The binder covered a stretch of a Nocardia thioesterase superfamily protein that took in the N-terminal segment and a short helix nearby, a proline-rich loop, and the C-terminal helix. The binder itself was a 90-residue minibinder that met this surface mainly with two helices.

Target sequence: MREAYGYFDVDGTEYTPRPMAASQWSADQVVGPALCGLLAGAIENEHGTDGFVPVRLTVDLFKPARMRQLTVSTTRVRDGKRIRLADAVLGQGEDPVARASVVLLRPSQEPPGAIWKRAAQPVPPPADLAGPDGVPAPPLWGSDDSGWSSSVSEHEDDSRKRSWQSPPPAVAGVAATPFVRAAMAAEQTSMVTNWGDAGIGFINTDLTVGFSRLPIGTWIGLEADNHLSERGLAVGTATLFDRHGSFGTAMITAVANAARQISAARIDGVIAAASQSSS

Starting binder: MTNEEAIEVFEKVDELLIELSGVDPEEYKPDLIELLIDTSDKDSVPEDYVNWLNQLLFPVLQKGFKVRIRPATEEDLKNASKNVRVVKLD

Backbone model:
């Protein structure tokens, strides 16, 4: 197995962020998806046993995680016949920087009857646009006005946003489980729900995501369901889906940070600087 | 570009990132570092993939390195230099 990439290297109980984990917001900060994947994996590895399936993840982000070594500890909080709850704390030195809580459930037979379900479901991108499973590839962005494409600037408008992504492993050399991939993908709820015609002007403080099943395949979609904001306080919700349908729901809360908005023009500026050369 | 070629290119980009992350740009003395992609069919290197690979360079660009990734031309392959890395895929 090729072990060339992932967000973190591991040495015993310590995790070191690799350069690909650095934020485009700040090169000294670890990206949110990497933190969510690390927390999800730590809980799943220790507590996802005995036929229990992780079905809800909540992450609180206390402060930016720096591009330095991280530690993770877990605690089993509840351990019943059908319901298990486990927590994790992510730290740097003696400073806690994030925490997570996971509900794990034992599958069983569905009850009889029918329950209302939303009729309109997210539609994945055409198969010829997305990369194959297991191959590193850029994300696709989607919007109601422009469909699916790899272009960031085409989607900087006030229409509904979507993403389609295949997250890298959280730990280099360790294949991400379906739960870890879903956790990393769900962190992007902040982007798809807060992305407007002037870019992204909110910073999320948390993530909550629930699953009726884990994803199938390595590519995971997000479709914004709603963005609600008032006085610089926002809540966003999104649906997780794969090519077999919807499988989860995510929510974030966020605070305004208009002074540090991320826009397509800023991303284009980084690409232009990278392309500068002596010729 | 085949799937196997895409994986090999990505691994070379990751190797470059790790190498440059451990070095002070003032101690590393190239004017420009280029990673040139030489695939089995050069017309098949997707522009979107190349753009994405260049976005991965963000951490080392912020340190002060001048680095880019692009498809190789025939002229590049004839004129390879110390500061040019060619990903030649078999």
């Amino acid at each position: 197995m090729r072990e060339a990439y992932g967000y973190f290297d591991v040495d015993g109980t310590e995790y070191t962020p690799r350069p690909m984990a650095a934020s485009q917001w700040s090169a000294d900060q670890v990206v949110g998806p990497a933190l969510c994947g690390l927390l999800a994996g730590a809980i799943e590895n220790e507590h996802g046993t005995d036929g229990f399936v992780p079905v809800r993840l909540t992450v609180d982000l206390f402060k930016p995680a720096r591009m330095r070594q991280l530690t993770v500890s877990t605690t089993r909080v509840r351990d019943g016949k059908r319901i298990r709850l486990a927590d994790a704390v992510l730290g740097q030195g003696e400073d806690p920087v994030a925490r997570a809580s996971v509900v794990l459930l034992r599958p069983s037979q569905e009850p009889p009857g029918a329950i209302w379900k939303r009729a309109a479901q997210p539609v994945p991108p055409p198969a010829d646009l997305a990369g194959p499973d297991g191959v590193p590839a850029p994300p696709l962005w989607g919007s109601d006005d422009s469909g699916w494409s790899s272009s960031v600037s085409e989607h900087e408008d006030d229409s509904r946003k979507r993403s389609w992504q295949s997250p890298p492993p959280a730990v280099a050399g360790v294949a991400a489980t379906p739960f870890v991939r879903a956790a990393m993908a769900a962190e992007q709820t902040s982007m798809v729900t807060n992305w407007g015609d002037a870019g992204i002007g909110f910073i999320n403080t948390d993530l909550t995501v629930g699953f009726s099943r884990l994803p199938i395949g390595t590519w995971i979609g997000l479709e914004a369901d709603n963005h609600l904001s008032e006085r610089g306080l926002a809540v966003g919700t999104a649906t997780l889906f794969d090519r077999h349908g919807s499988f989860g729901t995510a929510m974030i809360t966020a605070v305004a940070n208009a002074a540090r908005q991320i826009s397509a023009a800023r991303i284009d500026g980084v690409i232009a600087a990278a392309s500068q050369s002596s010729s | 570009m085949t799937n196997e070629e895409a994986i090999e290119v990505f691994e070379k980009v990751d190797e470059l990132l790790i190498e440059l992350s451990g070095v002070d740009p003032e101690e590393y003395k190239p004017d420009l570092i280029e990673l040139l992609i030489d695939t089995s069919d050069k017309d098949s290197v997707p522009e979107d993939y190349v753009n994405w690979l260049n976005q991965l360079l963000f951490p080392v660009l912020q340190k002060g390195f001048k680095v880019r990734i692009r498809p190789a031309t025939e002229e590049d392959l004839k004129n390879a230099s110390k500061n040019v890395r060619v990903v030649k895929l078999d």

Plausible as they may be, all the structures and binding effects here were computed, not measured. Each round was compared with the baseline, the best design up to that point.

## Round 1: Phe58Gln/Arg68Lys

Phe58Gln/Arg68Lys brought a large predicted decline from the baseline. Phe58, in the binder's second helix, had rested against target Gln24 and Val270, while Arg68, in its second strand, had hydrogen-bonded to the backbone of target Ser275. The variant could not be placed reliably, so losing either the aromatic ring or the guanidinium group might have been responsible.

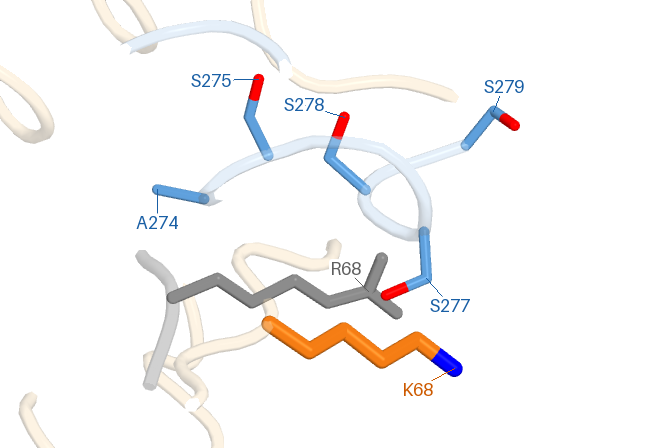
Arg68Lys near target Ala274, Ser275 and Ser278, with the old side chain gray, the new one orange and target residues blue. In every panel, a dashed line is a polar contact in that particular model; the discussion ignores those that don't recur across predictions.

## Round 2: Ala6Ile/Val67Trp

The Ala6Ile/Val67Trp variant was predicted to bind less avidly than the baseline. In the first helix, Ile6 settled against target Val135 and Pro136, improving on alanine's faint contact, but Trp67 only grazed the C-terminal helix. Neighboring Arg68 lost its hydrogen bond to target Ser275, which may have outweighed the extra packing gained here and elsewhere.

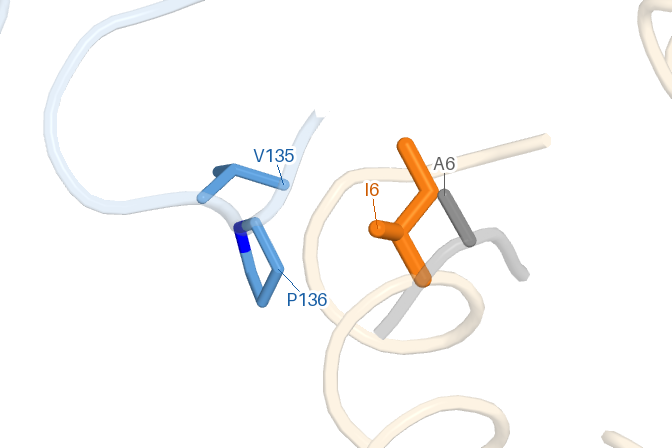
Ala6Ile beside target Val135 and Pro136.

## Round 3: Asp14Glu/Ser21Asn

Asp14Glu/Ser21Asn hurt predicted binding badly. In the first helix, Asp14 had formed a salt bridge with target Arg18, and Ser21 had brushed target Pro19. Both substitutions were chemically mild, yet no trustworthy complex emerged, leaving the cause unclear.

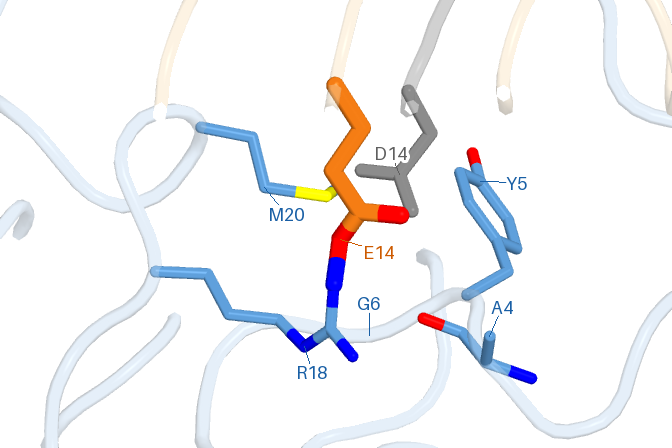
Asp14Glu near target Tyr5, Arg18 and Met20.

## Round 4: Glu11Tyr

Applied to this binder, Glu11Tyr was predicted to be beneficial, and it became the baseline. Glu11, in the first helix, had formed a salt bridge with target Arg2. Tyrosine gave that up but lay against both Arg2 and Tyr5, while binder Asp14 gained contact with target Met20 and binder Trp52 with target Pro139. Reaching the Tyr5 ring was apparently worth more than the charge pair.

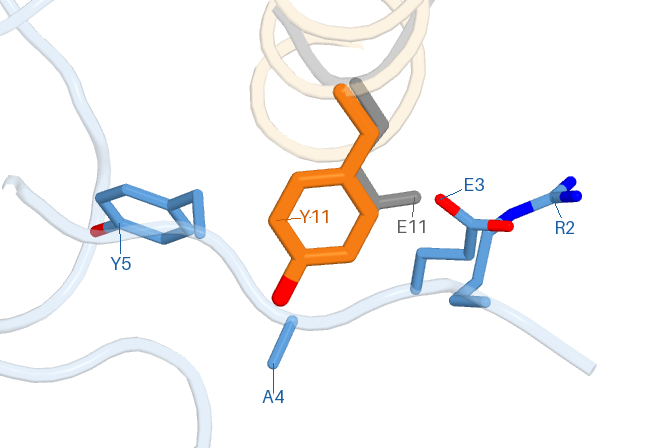
Glu11Tyr beside target Arg2, Glu3, Ala4 and Tyr5.

## Round 5: Asp48Ser/Gln62Glu

Judged against the baseline, Asp48Ser/Gln62Glu had a looser predicted hold. Both positions lay in the second helix. The shorter Ser48 kept only a trace of aspartate's contact with target Ser150. Gln62 had hydrogen-bonded to the backbone of target Ala27, whereas Glu62, lacking an amide donor, merely skimmed target Arg266. Either loss could have contributed.

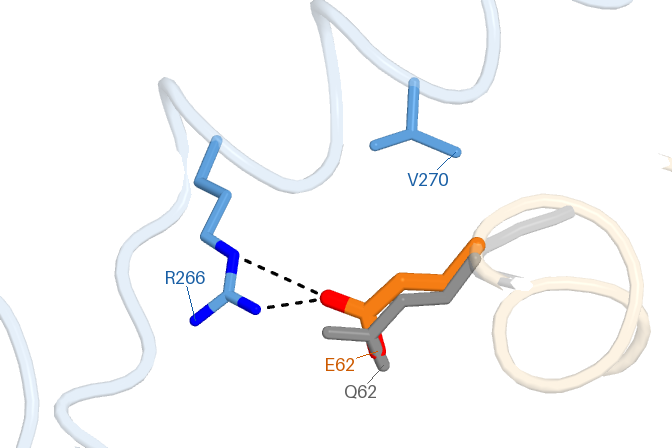
Gln62Glu near target Arg266 and Val270, with the old binder laid onto the new pose.

## Round 6: Asn3Pro/Tyr49Phe

The prediction for Asn3Pro/Tyr49Phe was a steep drop from the baseline. Pro3, at the start of the first helix, still met target Val135. In the second helix, Phe49 lost tyrosine's light touch on target Pro136 and Pro138. Such small contact changes did not explain the size of the drop.

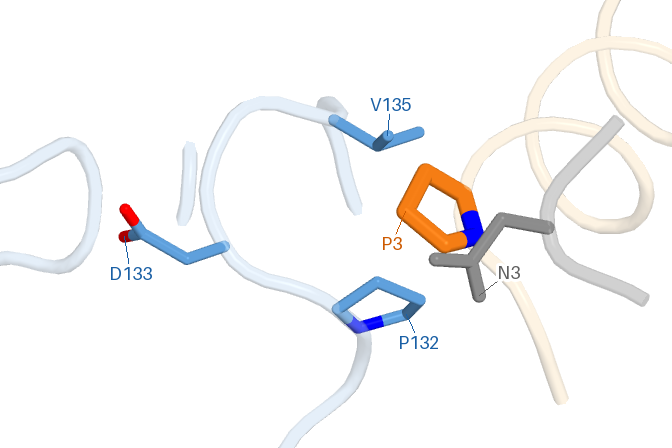
Asn3Pro near target Pro132, Asp133 and Val135.

## Round 7: Asn3Phe/Leu32Thr

Asn3Phe/Leu32Thr was expected to bind far less avidly than the baseline. Phe3 covered target Gly134 as well as Val135, and loop residue 32 shifted from target Ser277 to Ser278. Meanwhile, Asp14 lost target Met20 and Trp52 lost target Pro139, hinting that both binder helices sat less snugly.

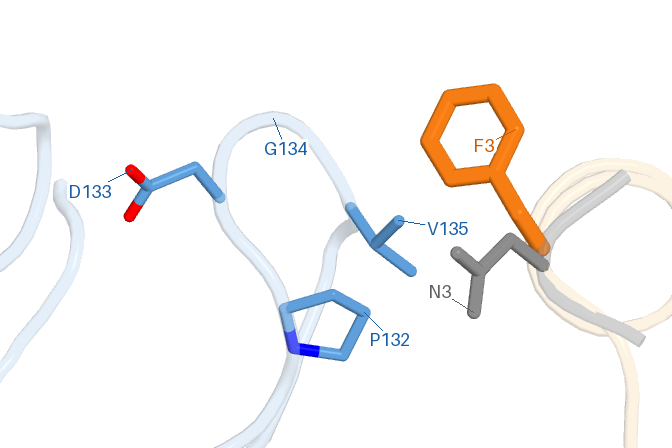
Asn3Phe beside target Gly134 and Val135.

## Round 8: Gly22Lys/Asp38Val

Gly22Lys/Asp38Val helped predicted binding, and both substitutions were carried forward. Neither position made lasting contact with the target before or after, so the interface offered no explanation. Lysine suits a helix better than glycine, and valine suits a strand better than aspartate, so a steadier binder fold was one possibility.

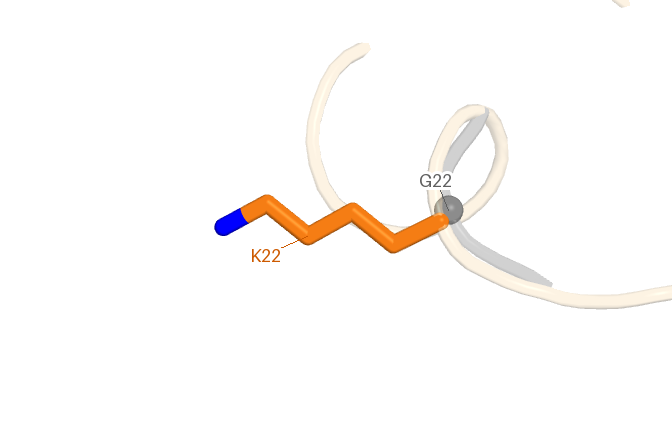
Gly22Lys, with no target residue close enough to be drawn.

## Round 9: Lys12Ser/Phe58His

Lys12Ser/Phe58His was predicted to be strongly detrimental, and it gave no dependable complex. Lys12, in the first helix, had only brushed target Arg2, making Phe58 the likelier suspect. As in round 1, a more polar residue had replaced its hydrophobic ring, though neither round changed it alone.

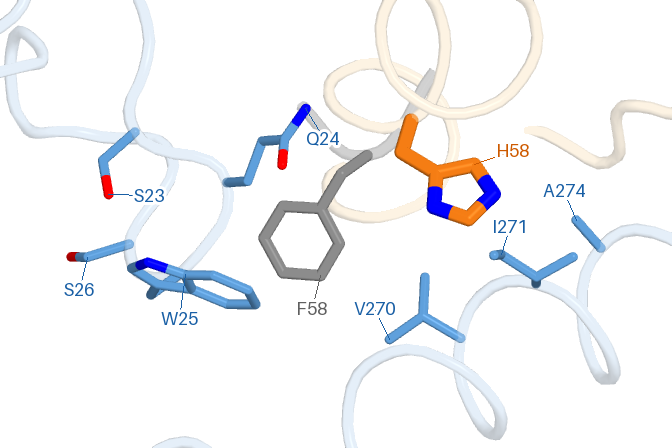
Phe58His near target Gln24, Val270 and Ile271, with the variant laid onto the earlier design's pose.

## Round 10: Ile7Val/Leu61Phe

The modelled hold of Ile7Val/Leu61Phe was about as firm as the baseline's, so it was not kept. The smaller Val7 drew back from target Val135 and Pro136. In the second helix, Phe61 reached target Ile271 as well as Ala274, and binder Gln62 and Val67 gained hydrogen bonds to the target backbone. Gains and losses may have cancelled.

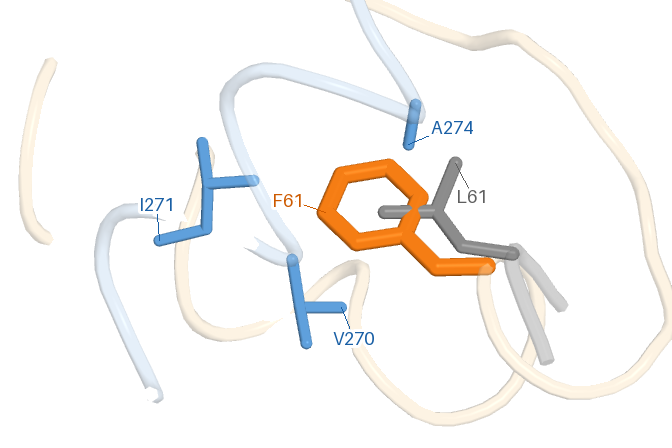
Leu61Phe beside target Val270, Ile271 and Ala274.

## Round 11: Asn3Arg/Glu34Val

Asn3Arg/Glu34Val produced a sharp predicted decline. Arg3 left target Val135 for Pro132 and a hydrogen bond to the Asp133 backbone, and binder Trp52 lost target Pro139. Position 34, in the first strand, stayed clear of the target. Every replacement of Asn3 had now fared badly, perhaps because asparagine suited the start of the helix, but each had come with another substitution.

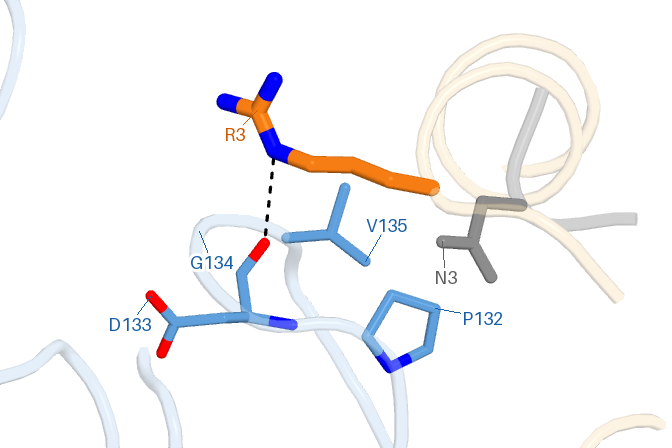
Asn3Arg near target Pro132, Asp133 and Val135.

## Round 12: Asp14Met

The Asp14Met variant was predicted to bind about as well as the baseline, which stayed in place. Methionine traded the salt bridge with target Arg18 for packing on Ala4 and Tyr5. The binder shifted, with Ser21 and Pro59 moving onto target Pro19 and Phe10 leaving target Met20. Nonpolar contact could apparently stand in for the salt bridge.

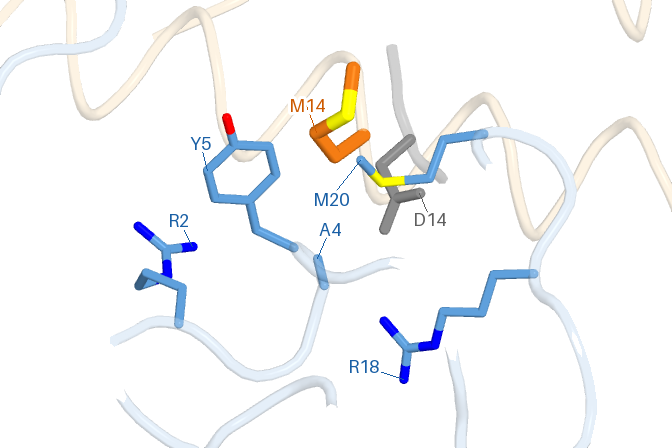
Asp14Met among target Ala4, Tyr5, Arg18 and Met20.

## Round 13: Tyr11Arg/Asp48Ser

Tyr11Arg/Asp48Ser improved predicted binding and became the baseline. Arg11 let go of target Arg2 and Ala4 but stayed on Tyr5 and hydrogen-bonded to the Glu3 backbone, and binder Asp14 also reached Tyr5. Ser48 again gave up the hydrogen bond to target Ser150, and Gln62 lost its bond to target Ala27, so neither bond was essential. Arginine's long, hydrogen-bonding side chain plausibly supplied the gain, although it was not tested alone.

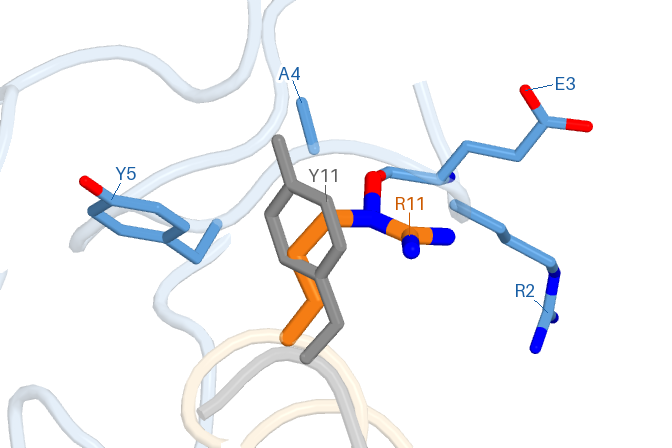
Tyr11Arg beside target Glu3 and Tyr5.

## Round 14: Asp14Gly/Arg68Thr

Asp14Gly/Arg68Thr was predicted to be highly detrimental. Gly14 surrendered the contacts with target Tyr5, Arg18 and Met20, barely reaching Ala4, and Thr68 lost arginine's by now faint contact with the C-terminal helix. Unlike methionine, glycine offered no substitute packing and may have weakened the binder's helix.

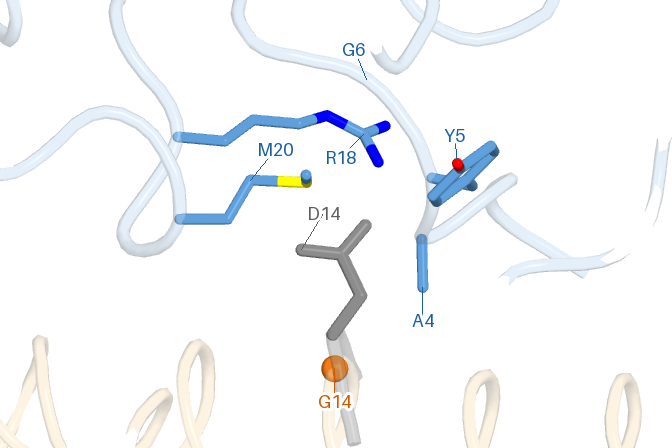
Asp14Gly near target Ala4, Tyr5, Arg18 and Met20.

## What this target wants

The best design came from round 13. It carried Glu11Arg/Gly22Lys/Asp38Val/Asp48Ser relative to the start and was predicted to bind far better, through a confidently modelled interface.

Final binder: MTNEEAIEVFRKVDELLIELSKVDPEEYKPDLIELLIVTSDKDSVPESYVNWLNQLLFPVLQKGFKVRIRPATEEDLKNASKNVRVVKLD

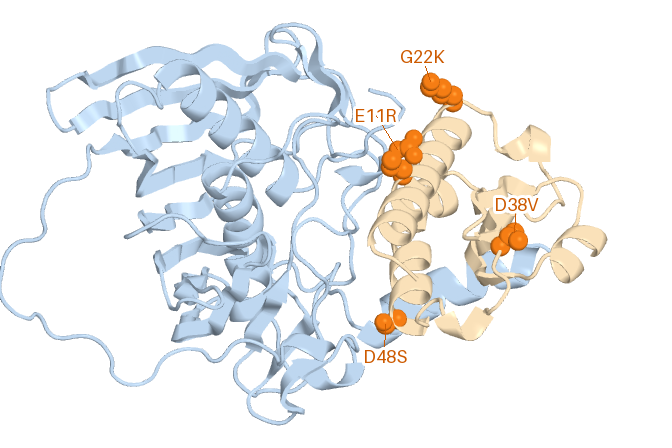
The final complex, with the target pale blue, the binder pale orange and side chains that differ from the start as orange spheres.

The predictions favored a largely hydrophobic interface. In the binder's first helix, Ile7 and Phe10 covered target Pro136, Phe10 also met Tyr5 and Met20, and Leu17 and Ile18 covered Pro19. In the second, Trp52 spanned target Pro136 to Pro139, and Phe58 lay on Gln24 and Ala27.

At binder position 11, they favored a large side chain that reached target Tyr5, such as tyrosine or arginine. Position 14 accepted either aspartate paired with target Arg18 or methionine packed on Tyr5. Away from the interface, they favored Lys22 and Val38 together.

With the caveat that all were tested in pairs, the predictions argued against polar replacements for Phe58, glycine or glutamate at position 14, and changes to Asn3.